# Mutating an antibody Fv against a DUF1330 protein

An arginine stands on a helix beside a patch of alanines and isoleucines in the target, a DUF1330 domain-containing protein from Pseudomonadota. Every structure and binding outcome described here was computed rather than measured.

Target sequence: MSVYLIARVRIHDKDTYSKYTAISARLVAEYGGEFVARGGPSFCMEGAGFDGRLVIVRFPSAEQARAWYESPEYTAARAIRQPVSEAEFMVVEGVA

Starting antibody: VH: EVQLVESGGGLVQPGGSLRLSCAASGFTLSISLMHWVRQAPGKGLEWVASIIPEVGLISYADSVKGRFTISADTSKNTAYLQMNSLRAEDTAVYYCARLQSRGRDYWGQGTLVTVSS VL: DIQMTQSPSSLSASVGDRVTITCRASQSIRNDLAWYQQKPGKAPKLLIYSASTLQSGVPSRFSGSRSGTDFTLTISSLQPEDFATYYCQQFYTVSVTFGQGTKVEIK

Predicted starting complex, target first:
Amino acid sequence: MSVYLIARVRIHDKDTYSKYTAISARLVAEYGGEFVARGGPSFCMEGAGFDGRLVIVRFPSAEQARAWYESPEYTAARAIRQPVSEAEFMVVEGVA
Amino acid sequence: EVQLVESGGGLVQPGGSLRLSCAASGFTLSISLMHWVRQAPGKGLEWVASIIPEVGLISYADSVKGRFTISADTSKNTAYLQMNSLRAEDTAVYYCARLQSRGRDYWGQGTLVTVSS
Amino acid sequence: DIQMTQSPSSLSASVGDRVTITCRASQSIRNDLAWYQQKPGKAPKLLIYSASTLQSGVPSRFSGSRSGTDFTLTISSLQPEDFATYYCQQFYTVSVTFGQGTKVEIK
């Protein structure tokens, strides 16, 4: 059952953050993930909205999403972004 | 089988220079987060510098900033620590390490640097 | 840099004792903390990562826990081979920093 990783990120240092995005894209692919949305323009239809970066990644399973997040290589990549951003990552099951 | 082999340690006078090498095998160094960590005789572990060659990320401890330079030659799968303006307090065993969580941490054997008149 | 304040700096205990070592981070590091054991003349050996996950091959008498920015390594029943120096280390940033170390002496 596919799962969707939804990331909401506020970036404080775009130059440093870009080093993270170069690594994270490669790692997403290595763990079977596929970007559905990757920081594209967004707009609020209702409510307060979110004006930061939005990312949606589909993984083949929760197991694959967790394997990606906990991998040694992603742990190193996460250490790049943590001091220069504020992030919320959540995973939700897809309908099929 | 991952191996890290440090070399280049020795005796040097204060103000002198020394270049340490860390030859890596069993993994691709260019995409890895690599560290230099030192330990003075009878003292604790002190982080010195880090590099991720692929993205040009480099970081230094305040105690070595401006004097030490971390680098990598990805064609040789080797990391380096150039140490300039050496001081007595730089005397330590220097380890290179791949410190990635989840039980895959690797350390070299260490190389001794002695800064003494 | 994130400072890791480790205590005590040393302790003496008997075989069979419960030993507790603490480490405090200068800011939130979530669960990005590791514990190492180092014996004289050897490189550090990883015991626990992600605050509480036991490394493969490490005896179950070792455990780790977190409360906010306070982290604890516990040895439930000290054994003679546990004579060593113990370090905490954060990996929340690429500037990985270590606690000052705790020397555990048997007897």

The prefixes H: and L: mark the antibody's heavy and light chains, each numbered sequentially; unprefixed residues belong to the target. Initially, CDR-H2 lay against Lys19, Ile23, Arg26 and Ile80, CDR-H3 met Glu70 and Pro72, and CDR-L1 faced that arginine, Arg78. Each round mutated the running best and was compared with it.

## Round 1: H:Val55→His/L:Asp32→Glu

Predicted binding was far weaker with H:Val55→His/L:Asp32→Glu. In CDR-H2, H:Val55 had packed against Lys19 and Ile23 and made a backbone hydrogen bond to Lys19. In CDR-L1, L:Asp32 had formed a salt bridge with Arg78. Glutamate keeps that charge but reaches farther, and histidine is bulkier and more polar than valine. With no reliable pose, neither could be singled out.

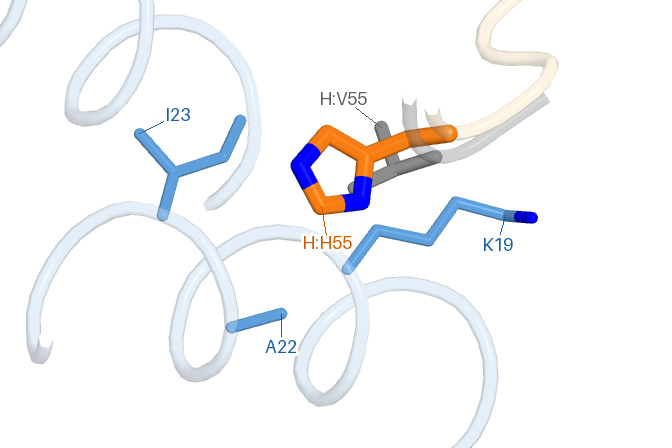
H:Val55→His overlaid on the earlier pose near Lys19, Ala22 and Ile23, with the old side chain gray, the new one orange and target residues blue. Each close-up shows one of several predicted models, with close polar atoms joined by dashes; the text follows the consensus of the predictions, so the two can differ.

## Round 2: H:Gly56→Ala/L:Tyr92→Lys

H:Gly56→Ala/L:Tyr92→Lys ranked far worse. H:Gly56 had only grazed Lys19, while L:Tyr92 in CDR-L3 had engaged Gln82 through packing and a backbone hydrogen bond. Losing the aromatic ring may have mattered, but the variant could not be placed confidently.

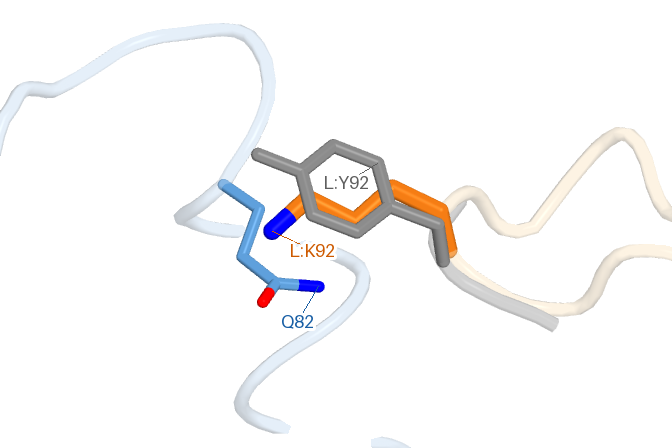
L:Tyr92→Lys beside Gln82, overlaid on the earlier pose.

## Round 3: H:Ile31→Val/H:Gly56→Asp/L:Asp32→Asn/L:Val94→Thr

The combination H:Ile31→Val/H:Gly56→Asp/L:Asp32→Asn/L:Val94→Thr was far inferior by the score, and the pose shifted. Neutral L:Asn32 exchanged the Arg78 salt bridge for a hydrogen bond to the Glu70 backbone. In CDR-L3, L:Val94 had covered Ala79 and Ile80; the more polar threonine met Ala76 instead. H:Val31 in CDR-H1 engaged Arg26 more closely, and H:Asp56 found no steady partner. The new contacts apparently did not repay the losses.

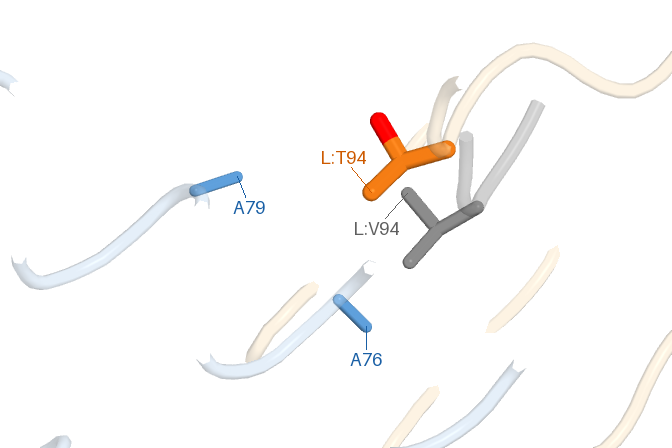
L:Val94→Thr near Ala76 and Ala79, with the old binder overlaid on the new pose.

## Round 4: H:Leu33→Ala

H:Leu33→Ala was expected to reduce affinity. This CDR-H1 leucine had rested on Ala76, which the alanine scarcely reached. Although H:Arg98 gained a salt bridge with Glu73, H:Ile52 and H:Val55 lost their packing on Ile23. A small target residue like Ala76 probably needs a sizeable partner to fill the space above it.

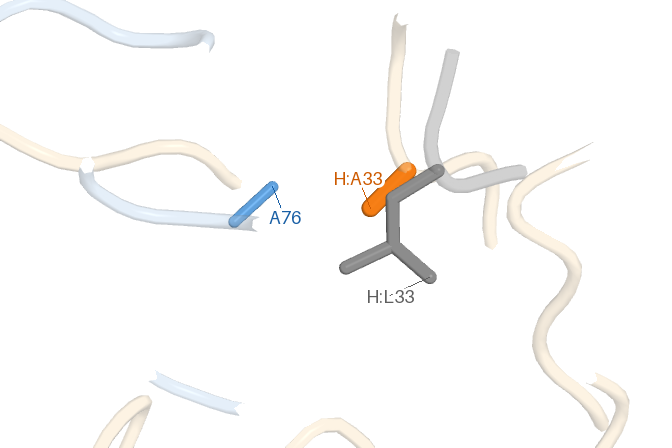
H:Leu33→Ala opposite Ala76.

## Round 5: H:Gly56→Asp/H:Gln100→Val/H:Arg102→Ser/L:Phe91→Tyr

H:Gly56→Asp/H:Gln100→Val/H:Arg102→Ser/L:Phe91→Tyr ranked better and became the running best. H:Asp56 gained a backbone hydrogen bond to Lys19. In CDR-H3, H:Val100 kept the contact with Pro72, offering its ring a nonpolar partner, and H:Ser102 replaced arginine's packing on Glu70 with a hydrogen bond to that residue's backbone. L:Tyr91 lay on Thr75 as phenylalanine had. The gain belonged to the set, since no mutation was isolated.

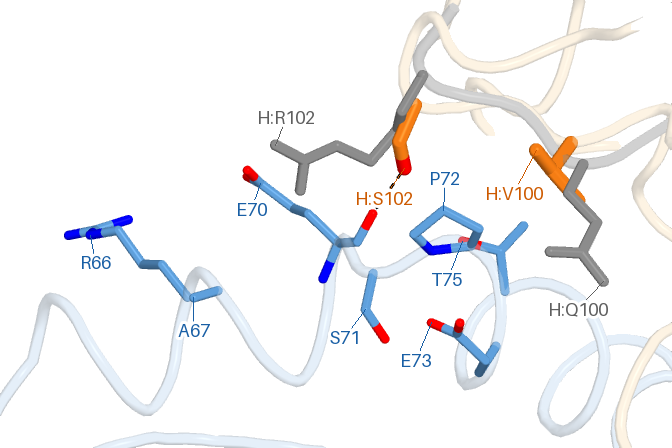
H:Arg102→Ser and H:Gln100→Val near Glu70, Pro72, Glu73 and Thr75.

## Round 6: L:Val94→Arg

L:Val94→Arg was predicted to destabilize the complex greatly. Arginine still touched Ala79 and Ile80, though H:Asp56 lost its hydrogen bond to Lys19. The likely cost was placing a long, charged side chain on a nonpolar patch, a reminder that a retained contact need not be a favorable one.

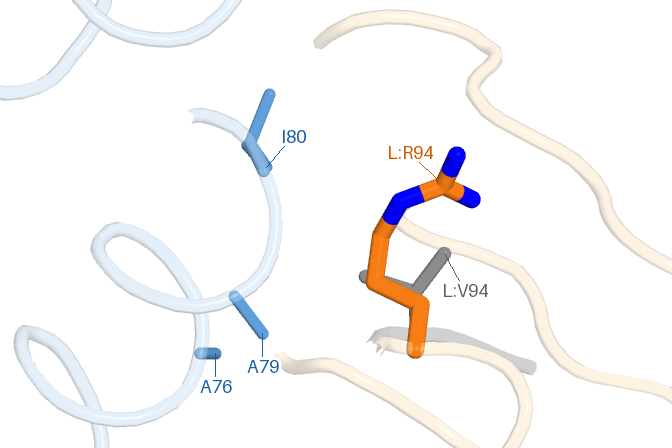
L:Val94→Arg near Ala76, Ala79 and Ile80.

## Round 7: H:Leu57→Phe

With H:Leu57→Phe, predicted binding was stronger, and the mutation was carried forward. This CDR-H2 leucine had packed on Lys19 and Ile80; phenylalanine kept both and also reached Thr16. The broader ring presumably covered more nonpolar surface, which includes the hydrocarbon stem of a lysine.

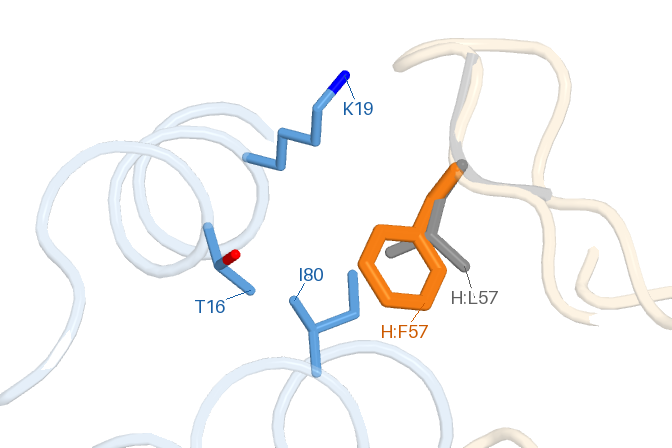
H:Leu57→Phe among Thr16, Lys19 and Ile80.

## Round 8: L:Asp32→Leu/L:Val94→Met

L:Asp32→Leu/L:Val94→Met ranked far worse and gave no dependable pose. The pair removed the charge facing Arg78 and put a longer, flexible side chain where valine had met Ala79 and Ile80. Either could have been responsible.

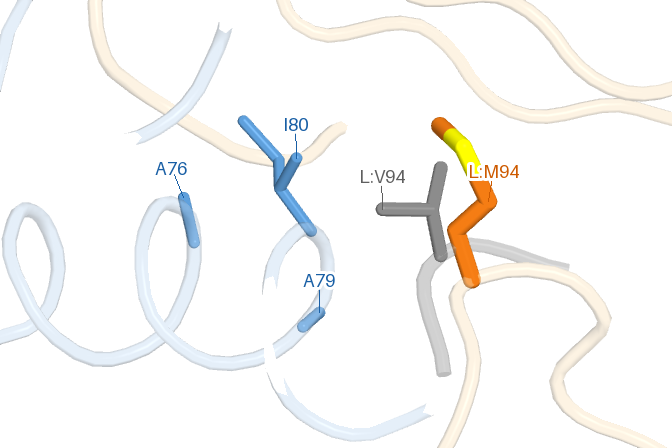
L:Val94→Met near Ala76, Ala79 and Ile80.

## Round 9: L:Asp32→Tyr

By the score, L:Asp32→Tyr was far inferior. Tyrosine packed against Arg78 and Gln82 and hydrogen-bonded to Gln82, but the salt bridge was gone, as was L:Tyr91's contact with Thr75. The added packing appeared to be a poor substitute for charge pairing.

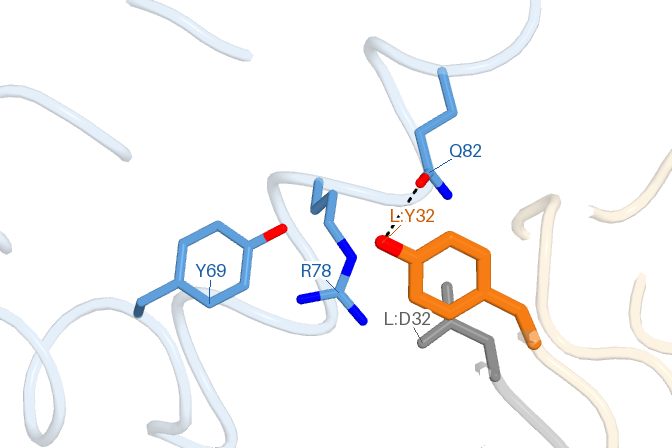
L:Asp32→Tyr near Tyr69, Arg78 and Gln82.

## Round 10: H:Val55→Met

H:Val55→Met was expected to reduce affinity sharply. Methionine kept the packing on Lys19 and Ile23 and extended to Ile80, but the backbone hydrogen bond to Lys19 disappeared. Compact valine may have let the loop sit closer to the helix.

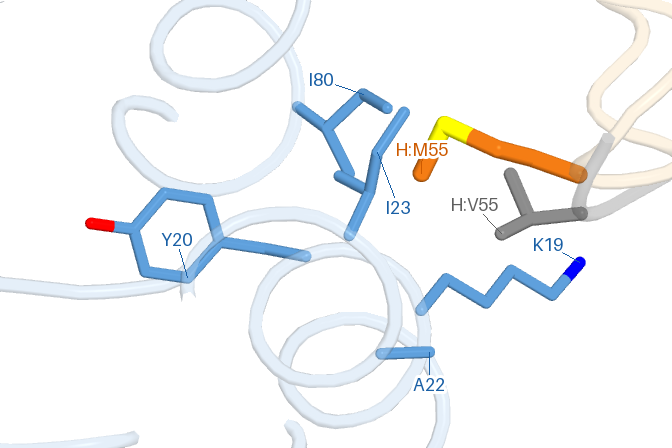
H:Val55→Met near Lys19, Ile23 and Ile80.

## Round 11: H:Arg98→Tyr/L:Arg30→Ile

H:Arg98→Tyr/L:Arg30→Ile was predicted to stabilize the complex and became the running best. In CDR-L1, L:Arg30 had hydrogen-bonded to Tyr69 and Gln82 but held its positive charge near Arg78; isoleucine only brushed all three. H:Tyr98 in CDR-H3, like the arginine before it, hardly met Pro72 and Glu73. Relief of charge repulsion was a plausible explanation, though neither mutation was tested alone.

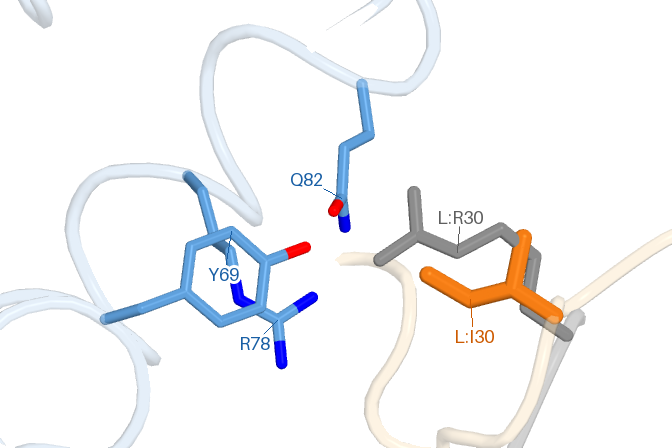
L:Arg30→Ile near Tyr69, Arg78 and Gln82.

## Round 12: H:Ile52→Asp/H:Asp56→Gly

Predicted binding became far weaker with H:Ile52→Asp/H:Asp56→Gly, and no trustworthy pose emerged. In the running best, H:Ile52 of CDR-H2 packed on Ala76 and Ile80, while H:Asp56 by now only skimmed Lys19. Since glycine had been tolerated earlier, a charge against the nonpolar patch was the likelier problem.

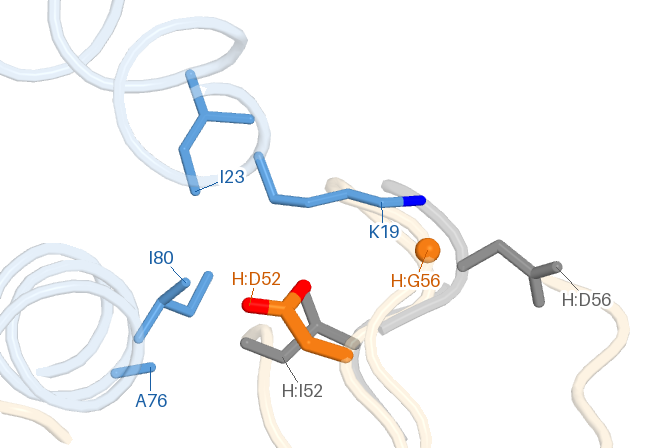
H:Ile52→Asp and H:Asp56→Gly near Lys19, Ile23, Ala76 and Ile80, overlaid on the earlier pose.

## Round 13: H:Glu54→Ile/H:Val55→Ile/L:Asp32→Leu/L:Thr93→Ser

H:Glu54→Ile/H:Val55→Ile/L:Asp32→Leu/L:Thr93→Ser ranked far worse. It removed the acidic partners of both Arg26 and Arg78, enlarged the valine beside Lys19 and Ile23, and trimmed the CDR-L3 threonine that had lain on Pro83. The pose was too uncertain to apportion the loss.

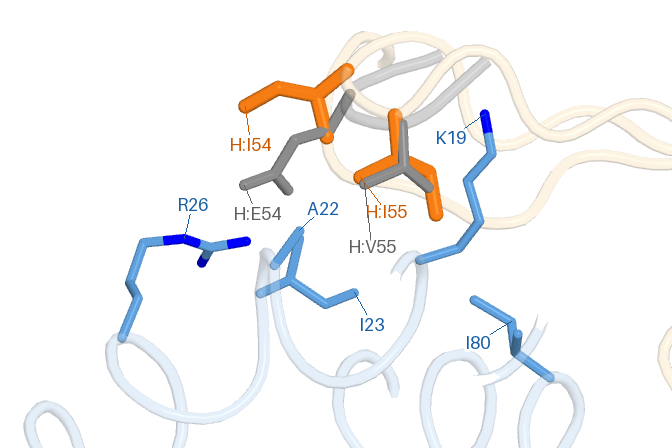
H:Val55→Ile and H:Glu54→Ile near Lys19, Ile23 and Arg26, overlaid on the earlier pose.

## Round 14: L:Asp32→Leu

On its own, L:Asp32→Leu was predicted to destabilize the complex severely. The Arg78 salt bridge vanished, leucine found no lasting contact, and the pose shifted, parting H:Ile31 from Arg26 and H:Phe57 from Thr16. The aspartate therefore seemed to help position the whole antibody, and its loss may have sufficed to explain rounds 8 and 13.

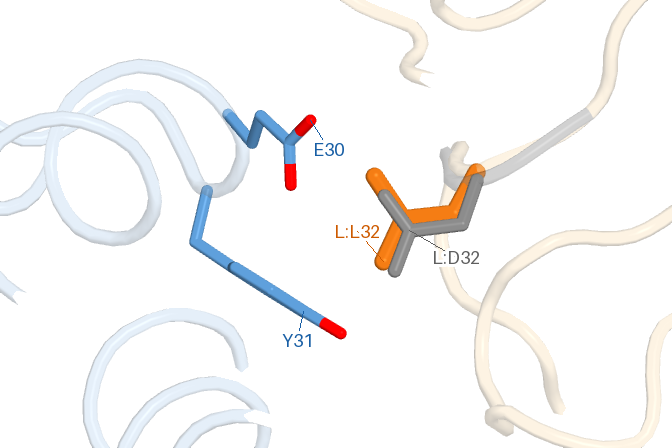
L:Asp32→Leu with Glu30 and Tyr31, the old binder overlaid on the new pose.

## Round 15: H:Ser102→Val/L:Tyr92→Gln

H:Ser102→Val/L:Tyr92→Gln proved far inferior by the score. H:Val102 packed on Glu70, which the serine was by then barely reaching. L:Gln92 still touched Gln82 but lacked the backbone hydrogen bond, and the H:Ile31–Arg26 and H:Phe57–Thr16 contacts were lost. As in round 2, the missing tyrosine was a suspect, but it had not changed alone.

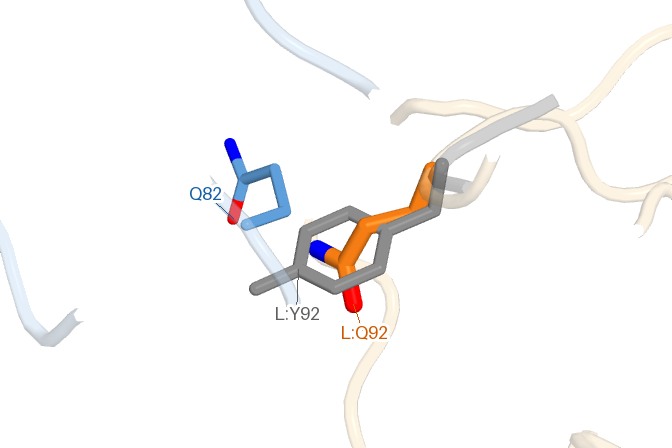
L:Tyr92→Gln beside Gln82.

## The resulting design

The overall best came from round 11 and carried the mutations of rounds 5, 7 and 11. It ranked far better than the starting antibody, and its interface was predicted with confidence.

Final sequence: VH: EVQLVESGGGLVQPGGSLRLSCAASGFTLSISLMHWVRQAPGKGLEWVASIIPEVDFISYADSVKGRFTISADTSKNTAYLQMNSLRAEDTAVYYCAYLVSSGRDYWGQGTLVTVSS VL: DIQMTQSPSSLSASVGDRVTITCRASQSIINDLAWYQQKPGKAPKLLIYSASTLQSGVPSRFSGSRSGTDFTLTISSLQPEDFATYYCQQYYTVSVTFGQGTKVEIK

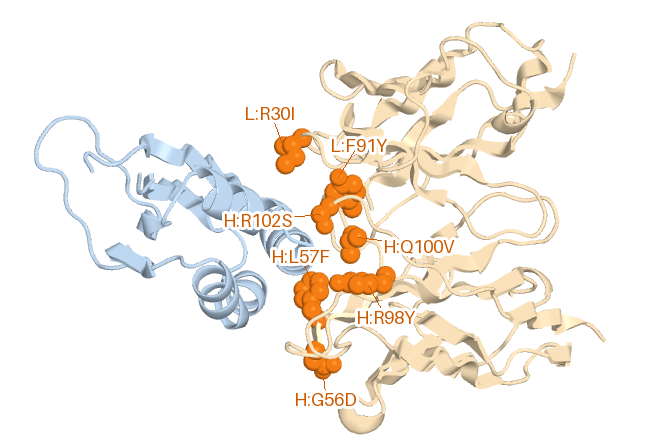
The whole final complex, with the target pale blue, the binder pale orange and side chains differing from the start as orange spheres.

## What this target wants from a binder

The predictions favored a nonpolar center flanked by charge pairs. The clearest preference was for aspartate at L:32, facing Arg78: tyrosine and leucine each failed alone, while glutamate and asparagine appeared only in losing combinations. H:Glu54 paired similarly with Arg26, though its importance was never isolated.

In the center, the favored arrangement had H:Leu33 and H:Ile52 over Ala76, compact L:Val94 on Ala79 and Ile80, compact H:Val55 against Lys19 and Ile23, and aromatic H:Phe57 spanning Thr16, Lys19 and Ile80. With less direct evidence, it also included H:Val100 on Pro72, H:Ser101 and L:Tyr91 at Thr75, L:Tyr92 at Gln82 and L:Thr93 on Pro83.

The predictions argued against putting charge on the Ala76–Ala79–Ile80 patch, shrinking H:Leu33, lengthening H:Val55 and, more tentatively, keeping a positive residue near Arg78. Extra packing did not compensate when it came at the cost of the Arg78 salt bridge or H:Val55's backbone hydrogen bond.